A minibinder against a Flammeovirga transposase domain

The starting design is a 94-residue minibinder that rests a sheet of strands against its target, a transposase IS200-like domain-containing protein from Flammeovirga. All structures and outcomes here are computed, with each predicted complex judged at its interface, and nothing is measured.

Target sequence: MPHQNSQLWFHIIWTTKNREPVFTREMLVHKLAPLLILISKENEIDLLFMNGYKEHLHCLVRLRSTQSIARVVQKLKGVSGRRINEQCWFPFEFNWQVGYSAFSVSPDRVPTVINYIKKQWDKHQKMDFSSELNYLEQNSHHHQPTT

Starting binder: MEEYLKLKGPKTLKEVAKQAKKQNYELFKAIRLDKDTVVAFYENKKTGENVWIKYNKKKKIVEVYTEDGKLIFEGKVEDDDDNFLFTGAKVSLQ

Predicted starting complex, target first:
């Protein structure tokens, strides 16, 4: 097959189960981000950028032509959830919430989205997650989560 | 009120990066959009305001944008090495 030069970027958001605010900024920076980067490397996932808050994550991925967004998210959430429990990050069983939001990103919007993701901790000092998600859904194209 | 990166006649991409560092901007991410285009992301450590720099090596054009995407500088540069954007950056969130 000829090489395809199409580039697909997705802004992906998912939460902890019941939106429990279990993550500190320290954990996001020094534990969760390195874990997701490792999982991405192990599974040939182009994770371009990530950040989050106490109960949710934002990831920007560049999708390869052989990948589906659903499989990429399944790998990132499934492997990380298992490793968080195996490494006993919490005194309770950790679970991600079932489902995710995915918004397609045009190439010219990629830099703006990275800056949006970079400032997540500052943003949520002033805006809760539900308001953010409603804004994003009203103002972008998105992929509905699978069961 | 917001003061963004001000460039003074840079001839190369490295000179752009040097001027950014002198103005308290620190590189936190660089990405390659395609074979000709890179984007470098800078955070001002004093103000918290970000800029991003788009370089097209085929057109030899450097553009600087505010984090919201407003163009604040455009200039032509000579051929430049962009490898340094990918070898020295340490981003705590990546």
């Amino acid at each position: 097959m000829p090489h395809q030069n199409s580039q697909l970027w997705f802004h992906i958001i998912w939460t902890t189960k019941n939106r429990e605010p279990v993550f500190t900024r320290e954990m996001l920076v020094h534990k969760l981000a390195p874990l997701l980067i490792l999982i991405s490397k192990e599974n040939e996932i182009d994770l371009l950028f990530m950040n989050g808050y106490k109960e949710h994550l934002h990831c920007l991925v560049r999708l390869r032509s052989t990948q589906s967004i659903a499989r990429v998210v399944q790998k990132l959430k499934g492997v990380s959830g298992r490793r968080i429990n195996e490494q006993c990050w919490f005194p309770f069983e950790f679970n991600w919430q079932v489902g995710y939001s995915a918004f397609s990103v045009s190439p010219d919007r990629v830099p703006t989205v990275i800056n949006y993701i970079k400032k997540q901790w500052d943003k949520h000092q002033k805006m809760d997650f539900s308001s953010e998600l409603n804004y994003l859904e009203q103002n972008s194209h998105h992929h509905q989560p699978t069961t | 009120m917001e003061e963004y990166l001000k460039l003074k006649g840079p001839k190369t991409l490295k000179e752009v990066a040097k001027q950014a560092k002198k103005q308290n901007y620190e590189l936190f991410k660089a990405i390659r959009l395609d074979k000709d285009t890179v984007v470098a992301f800078y955070e001002n450590k004093k103000t918290g305001e970000n800029v991003w720099i788009k370089y097209n090596k085929k057109k030899k054009i450097v553009e600087v944008y505010t984090e919201d995407g407003k163009l604040i500088f455009e200039g032509k540069v000579e051929d430049d090495d962009d490898n340094f954007l990918f070898t020295g950056a340490k981003v705590s969130l990546q």

The binder's first strand carries Phe28, Lys29, Ile31 and Leu33, which between them meet target Leu48, Phe49 and the helical residues Val110, Ile114 and Lys118. From the next two strands, Val39, Phe41 and Trp52 gather around target Pro111. Binder Glu43 and Glu67 form salt bridges with target Lys118 and Lys119, respectively. Each mutant is built from, and compared with, the working design, the best one so far.

The first mutant changes phenylalanine 28 to tryptophan and serine 92 to threonine, and ranks about the same. The larger ring keeps target Phe49 and Lys118 and reaches Ile114, while residue 92 makes no lasting contact. Hydrogen bonds from binder Gly48 to target Lys119 and binder Asn50 to target Asn115 disappear, perhaps offsetting the gain. Neither substitution is kept.

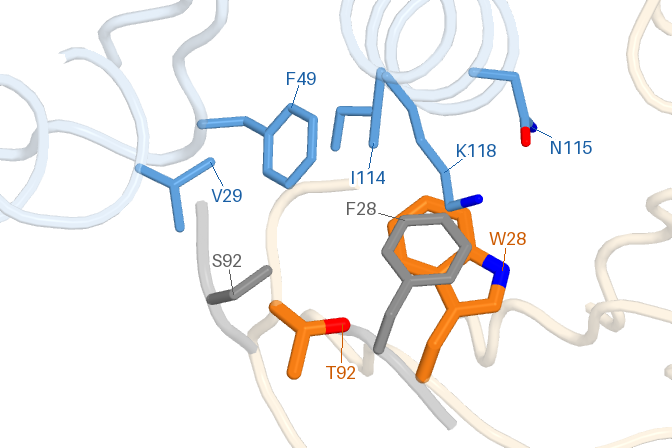
Substitutions at binder positions 28 and 92 near target Val29, Phe49 and Ile114, with old side chains gray, new ones orange and target residues blue. The close-ups each come from a single predicted structure, whose polar contacts are dashed; the text goes by what most predictions agree on, which may be fewer bonds.

Changing lysine 29 to histidine and glutamate 67 to aspartate gives a mutant that ranks worse. His29 preserves the hydrogen bond to the backbone of target Leu48 and the contact with Phe49, and adds Ile114. The shorter Asp67 still pairs with target Lys119, although binder Gly48 loses its bond to that residue. This mutant cannot separate the two effects.

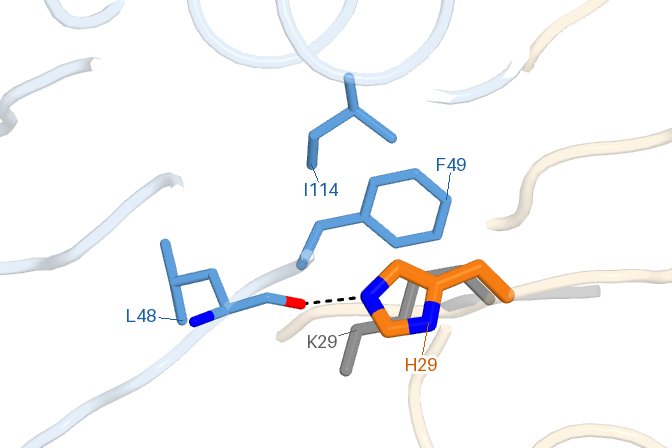
Lysine 29 to histidine beside target Leu48, Phe49 and Ile114.

On its own, lysine 29 to histidine also ranks worse. Again the old contacts survive and target Ile114 is added, so contacts do not explain the decline. A long, flexible, positively charged side chain may suit this spot better than a short, mostly neutral ring.

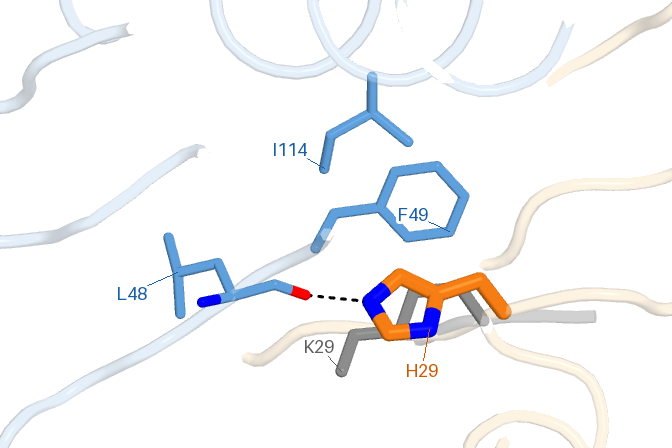
Lysine 29 to histidine alone, with target Leu48, Phe49 and Ile114.

Next, phenylalanine 41 to serine, glycine 48 to serine and tryptophan 52 to lysine together rank far worse. The prediction cannot place this binder reliably. Phe41 and Trp52 both covered target Pro111, and polar replacements would plausibly strip that cover, though the change at Gly48 may also contribute.

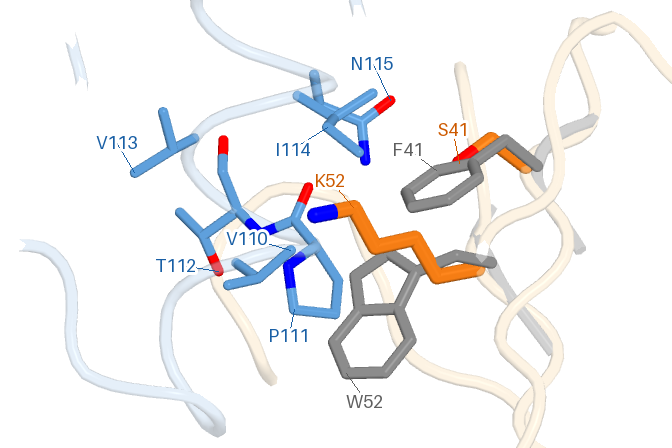
Phenylalanine 41 to serine and tryptophan 52 to lysine, laid onto the earlier pose near target Pro111 and Ile114.

A mutant with lysine 29 to phenylalanine, arginine 32 to aspartate and phenylalanine 41 to tryptophan ranks far worse too, and its placement is uncertain. The original residues engaged target Leu48 and Phe49, Arg62, and Pro111 and Ile114, respectively. Lost hydrogen bonding, reversed charge or crowding could each be responsible. The starting design remains the working design.

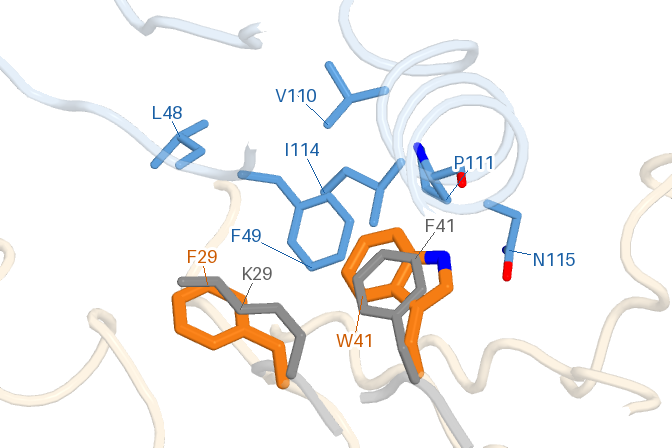
Lysine 29 to phenylalanine and phenylalanine 41 to tryptophan, laid onto the earlier pose near target Leu48, Phe49 and Pro111.

With aspartate 36 to asparagine, tryptophan 52 to tyrosine and serine 92 to threonine, the mutant ranks better. Tyr52 stays against target Pro111, where an aromatic face suits the proline ring. Thr92 just grazes target Phe49 and Met50, and residue 36 has no lasting contact before or after. No single substitution can take the credit, and all three enter the working design.

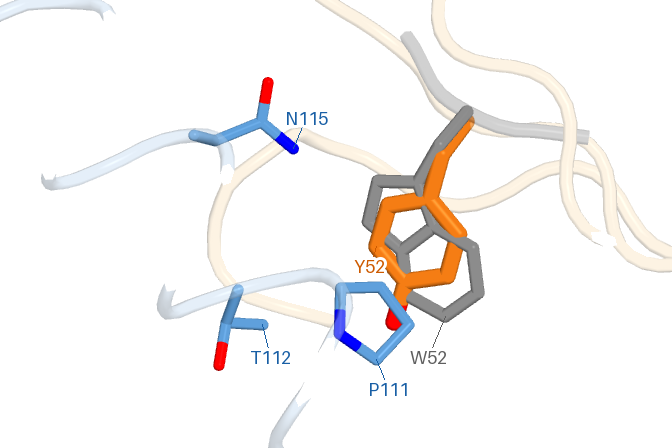
Tryptophan 52 to tyrosine beside target Pro111, Thr112 and Asn115.

Combining phenylalanine 28 to histidine, lysine 29 to glutamate and leucine 93 to phenylalanine ranks far worse. His28 gives up target Phe49 and Lys118. Glu29 leaves target Leu48 and Phe49 to pair with Lys118, which loses its salt bridge to binder Glu43. Phe93 abandons the target patch that leucine touched, including Leu28, Val29 and Met50. The combined loss of nonpolar contact probably outweighs the new interactions.

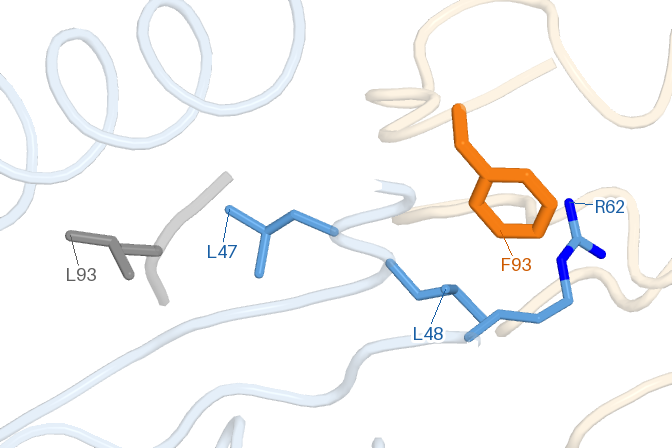
Leucine 93 to phenylalanine near target Leu47, Leu48 and Arg62, with the old binder laid onto the new pose.

Phenylalanine 28 to tryptophan, now made alone, ranks better and joins the working design. The broader ring again spans target Phe49, Ile114 and Lys118, and binder Phe41 gains target Asn115. That coverage appears to outweigh losing the bond from binder Gly48 to target Lys119 and some contacts of binder Leu93. The same substitution brought no gain alongside Thr92 earlier, so its value seems to depend on the surrounding sequence.

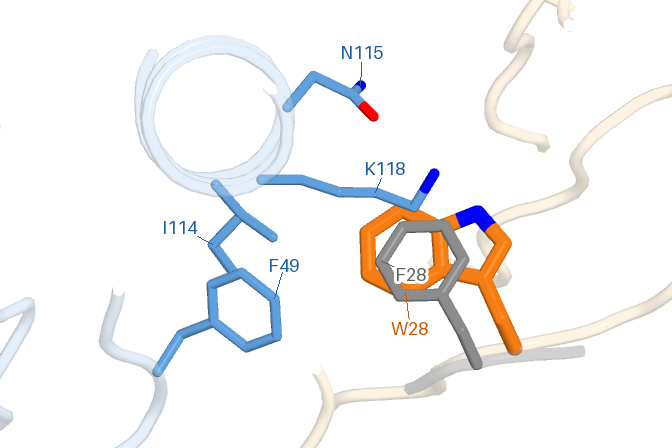
Phenylalanine 28 to tryptophan among target Phe49, Ile114, Asn115 and Lys118.

Lysine 29 to histidine returns in this new background and ranks worse. This time the binder shifts. Where lysine met target Leu48, Phe49 and Ile114, histidine hydrogen bonds to Glu20 and touches Pro21. Lysine stays, and may help hold the first strand in place.

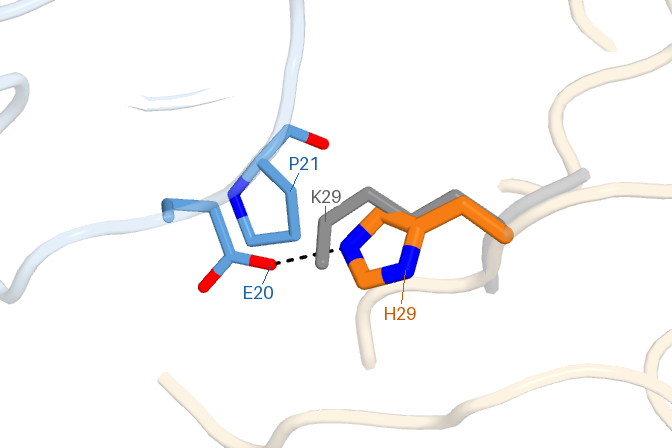
Lysine 29 to histidine near target Glu20 and Pro21, with the old binder laid onto the new pose.

Replacing glutamate 67 with phenylalanine ranks far worse, leaving no dependable binding arrangement. Glutamate lay against target Asn115 and formed a salt bridge with Lys119. A bulky, uncharged ring cannot make that bridge and is probably a poor match for this polar part of the helix.

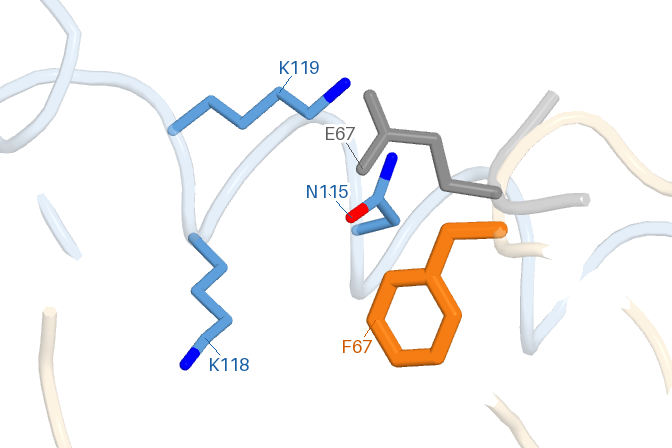
Glutamate 67 to phenylalanine beside target Asn115, Lys118 and Lys119.

Valine 64 to leucine, on the fourth strand, leaves the ranking essentially unchanged. Neither side chain engages the target, and only the contacts of binder Glu67 adjust. Valine is retained.

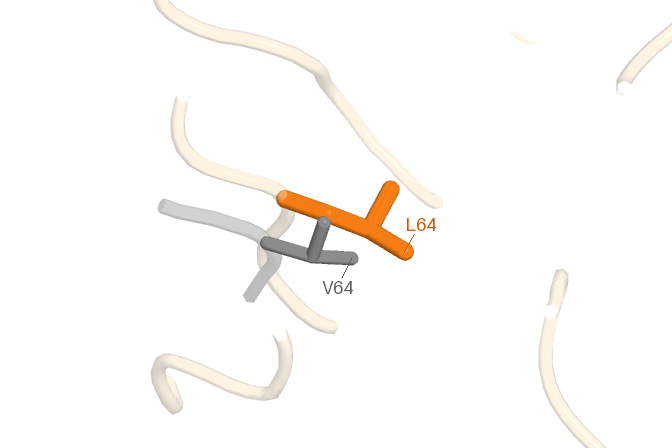
Valine 64 to leucine, with no target residue close enough to draw.

The pair isoleucine 72 to leucine and threonine 87 to lysine ranks better, and both pass into the working design. Neither position, on the fifth strand and in a loop respectively, holds a contact with the target. However, binder Gln94 gains hydrogen bonds to target Leu47 and Arg62. The benefit may come indirectly, by repositioning the binder's tail, and cannot be assigned to either substitution.

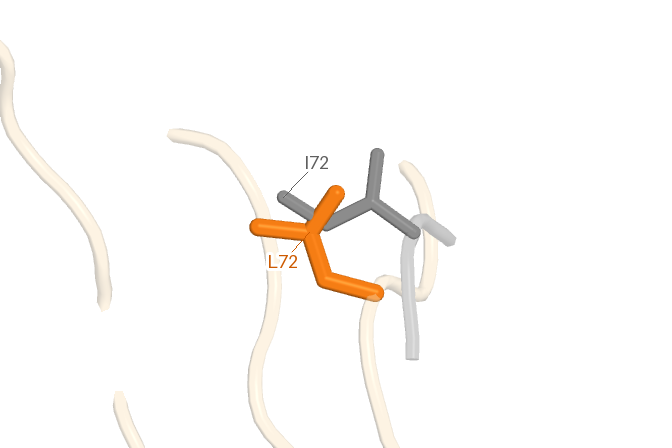
Isoleucine 72 to leucine, with no target residue within drawing range.

When glycine 69 goes to phenylalanine, the mutant ranks worse. The loop glycine only brushed target Thr112. The ring reaches Asp108 and Arg109, but binder Tyr52 loses its contact with target Thr112. Bulk against these charged residues may disturb the neighboring fit, or the loop may need glycine's flexibility.

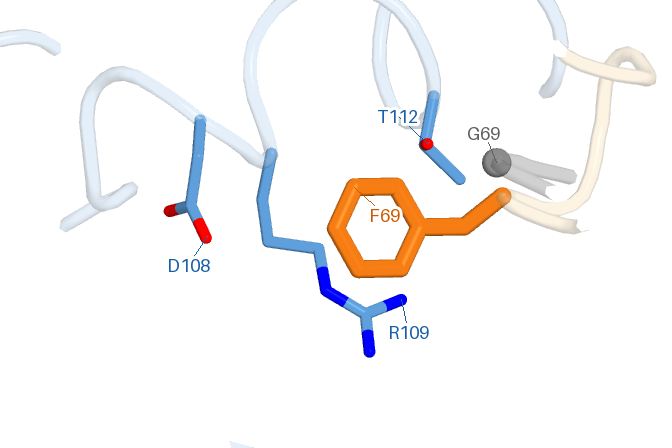
Glycine 69 to phenylalanine near target Asp108, Arg109 and Thr112.

Lysine 35 to leucine ranks worse as well. Neither residue at this loop position makes a lasting contact with the target, so the contacts offer no explanation. Lysine is kept.

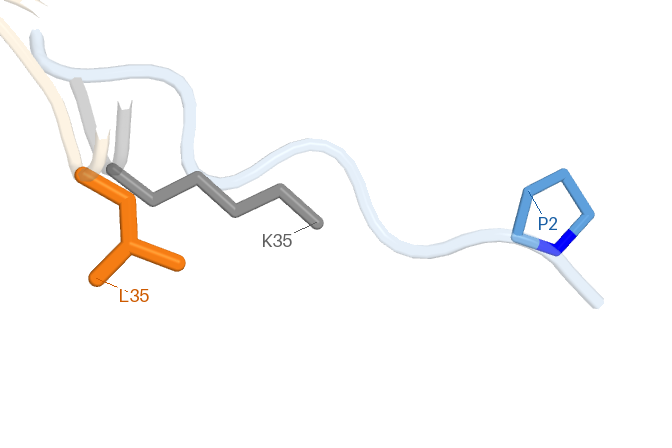
Lysine 35 to leucine near target Pro2.

Valine 39 to methionine with tyrosine 52 to isoleucine ranks far worse, and the binder's position becomes uncertain. Both original residues rested against target Pro111, with tyrosine also touching Thr112. A longer chain at 39 might crowd the proline, while isoleucine removes an aromatic face. Either or both could be responsible.

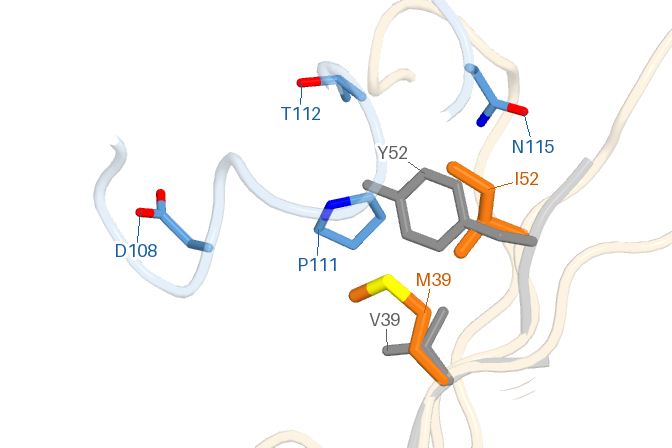
Valine 39 to methionine and tyrosine 52 to isoleucine, laid onto the earlier pose near target Pro111 and Thr112.

The best design overall therefore carries Trp28, Asn36, Tyr52, Leu72, Lys87 and Thr92. It ranks far better than the start, and its interface is predicted with confidence.

Final binder: MEEYLKLKGPKTLKEVAKQAKKQNYELWKAIRLDKNTVVAFYENKKTGENVYIKYNKKKKIVEVYTEDGKLLFEGKVEDDDDNFLFKGAKVTLQ

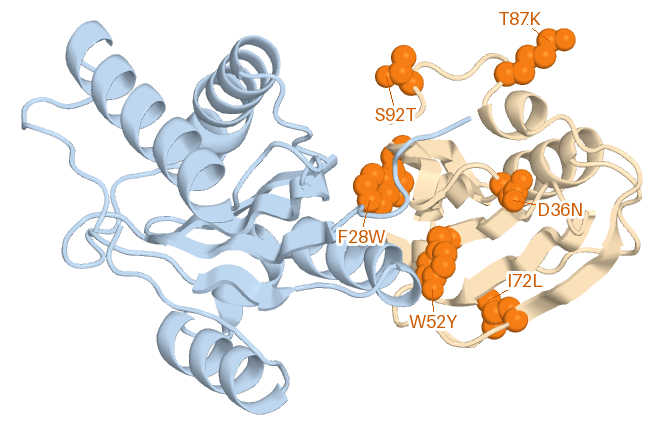
The whole final complex, with the target pale blue, the binder pale orange and side chains that differ from the start as orange spheres.

For this target, the predictions favor nonpolar cover over Phe49 and the helix face formed by Val110, Pro111 and Ile114. On the binder, that means a large aromatic at 28, tryptophan in the final context, and aliphatic residues at 31 and 33. Around target Pro111, the favored set is binder Val39, Phe41 and an aromatic at 52, although these positions were only changed in combinations.

Polar partners complete the predicted interface. Binder Lys29 bonds to the backbone of target Leu48, and binder Glu43 and Glu67 pair with target Lys118 and Lys119. Binder Asn50 also bonds to target Lys118, while the backbones of binder Arg32 and Gln94 engage target Arg62. The predictions argue against histidine at binder position 29, phenylalanine at 67 or 69, leucine at 35, and combinations that remove aromatic cover from target Pro111 or Phe49.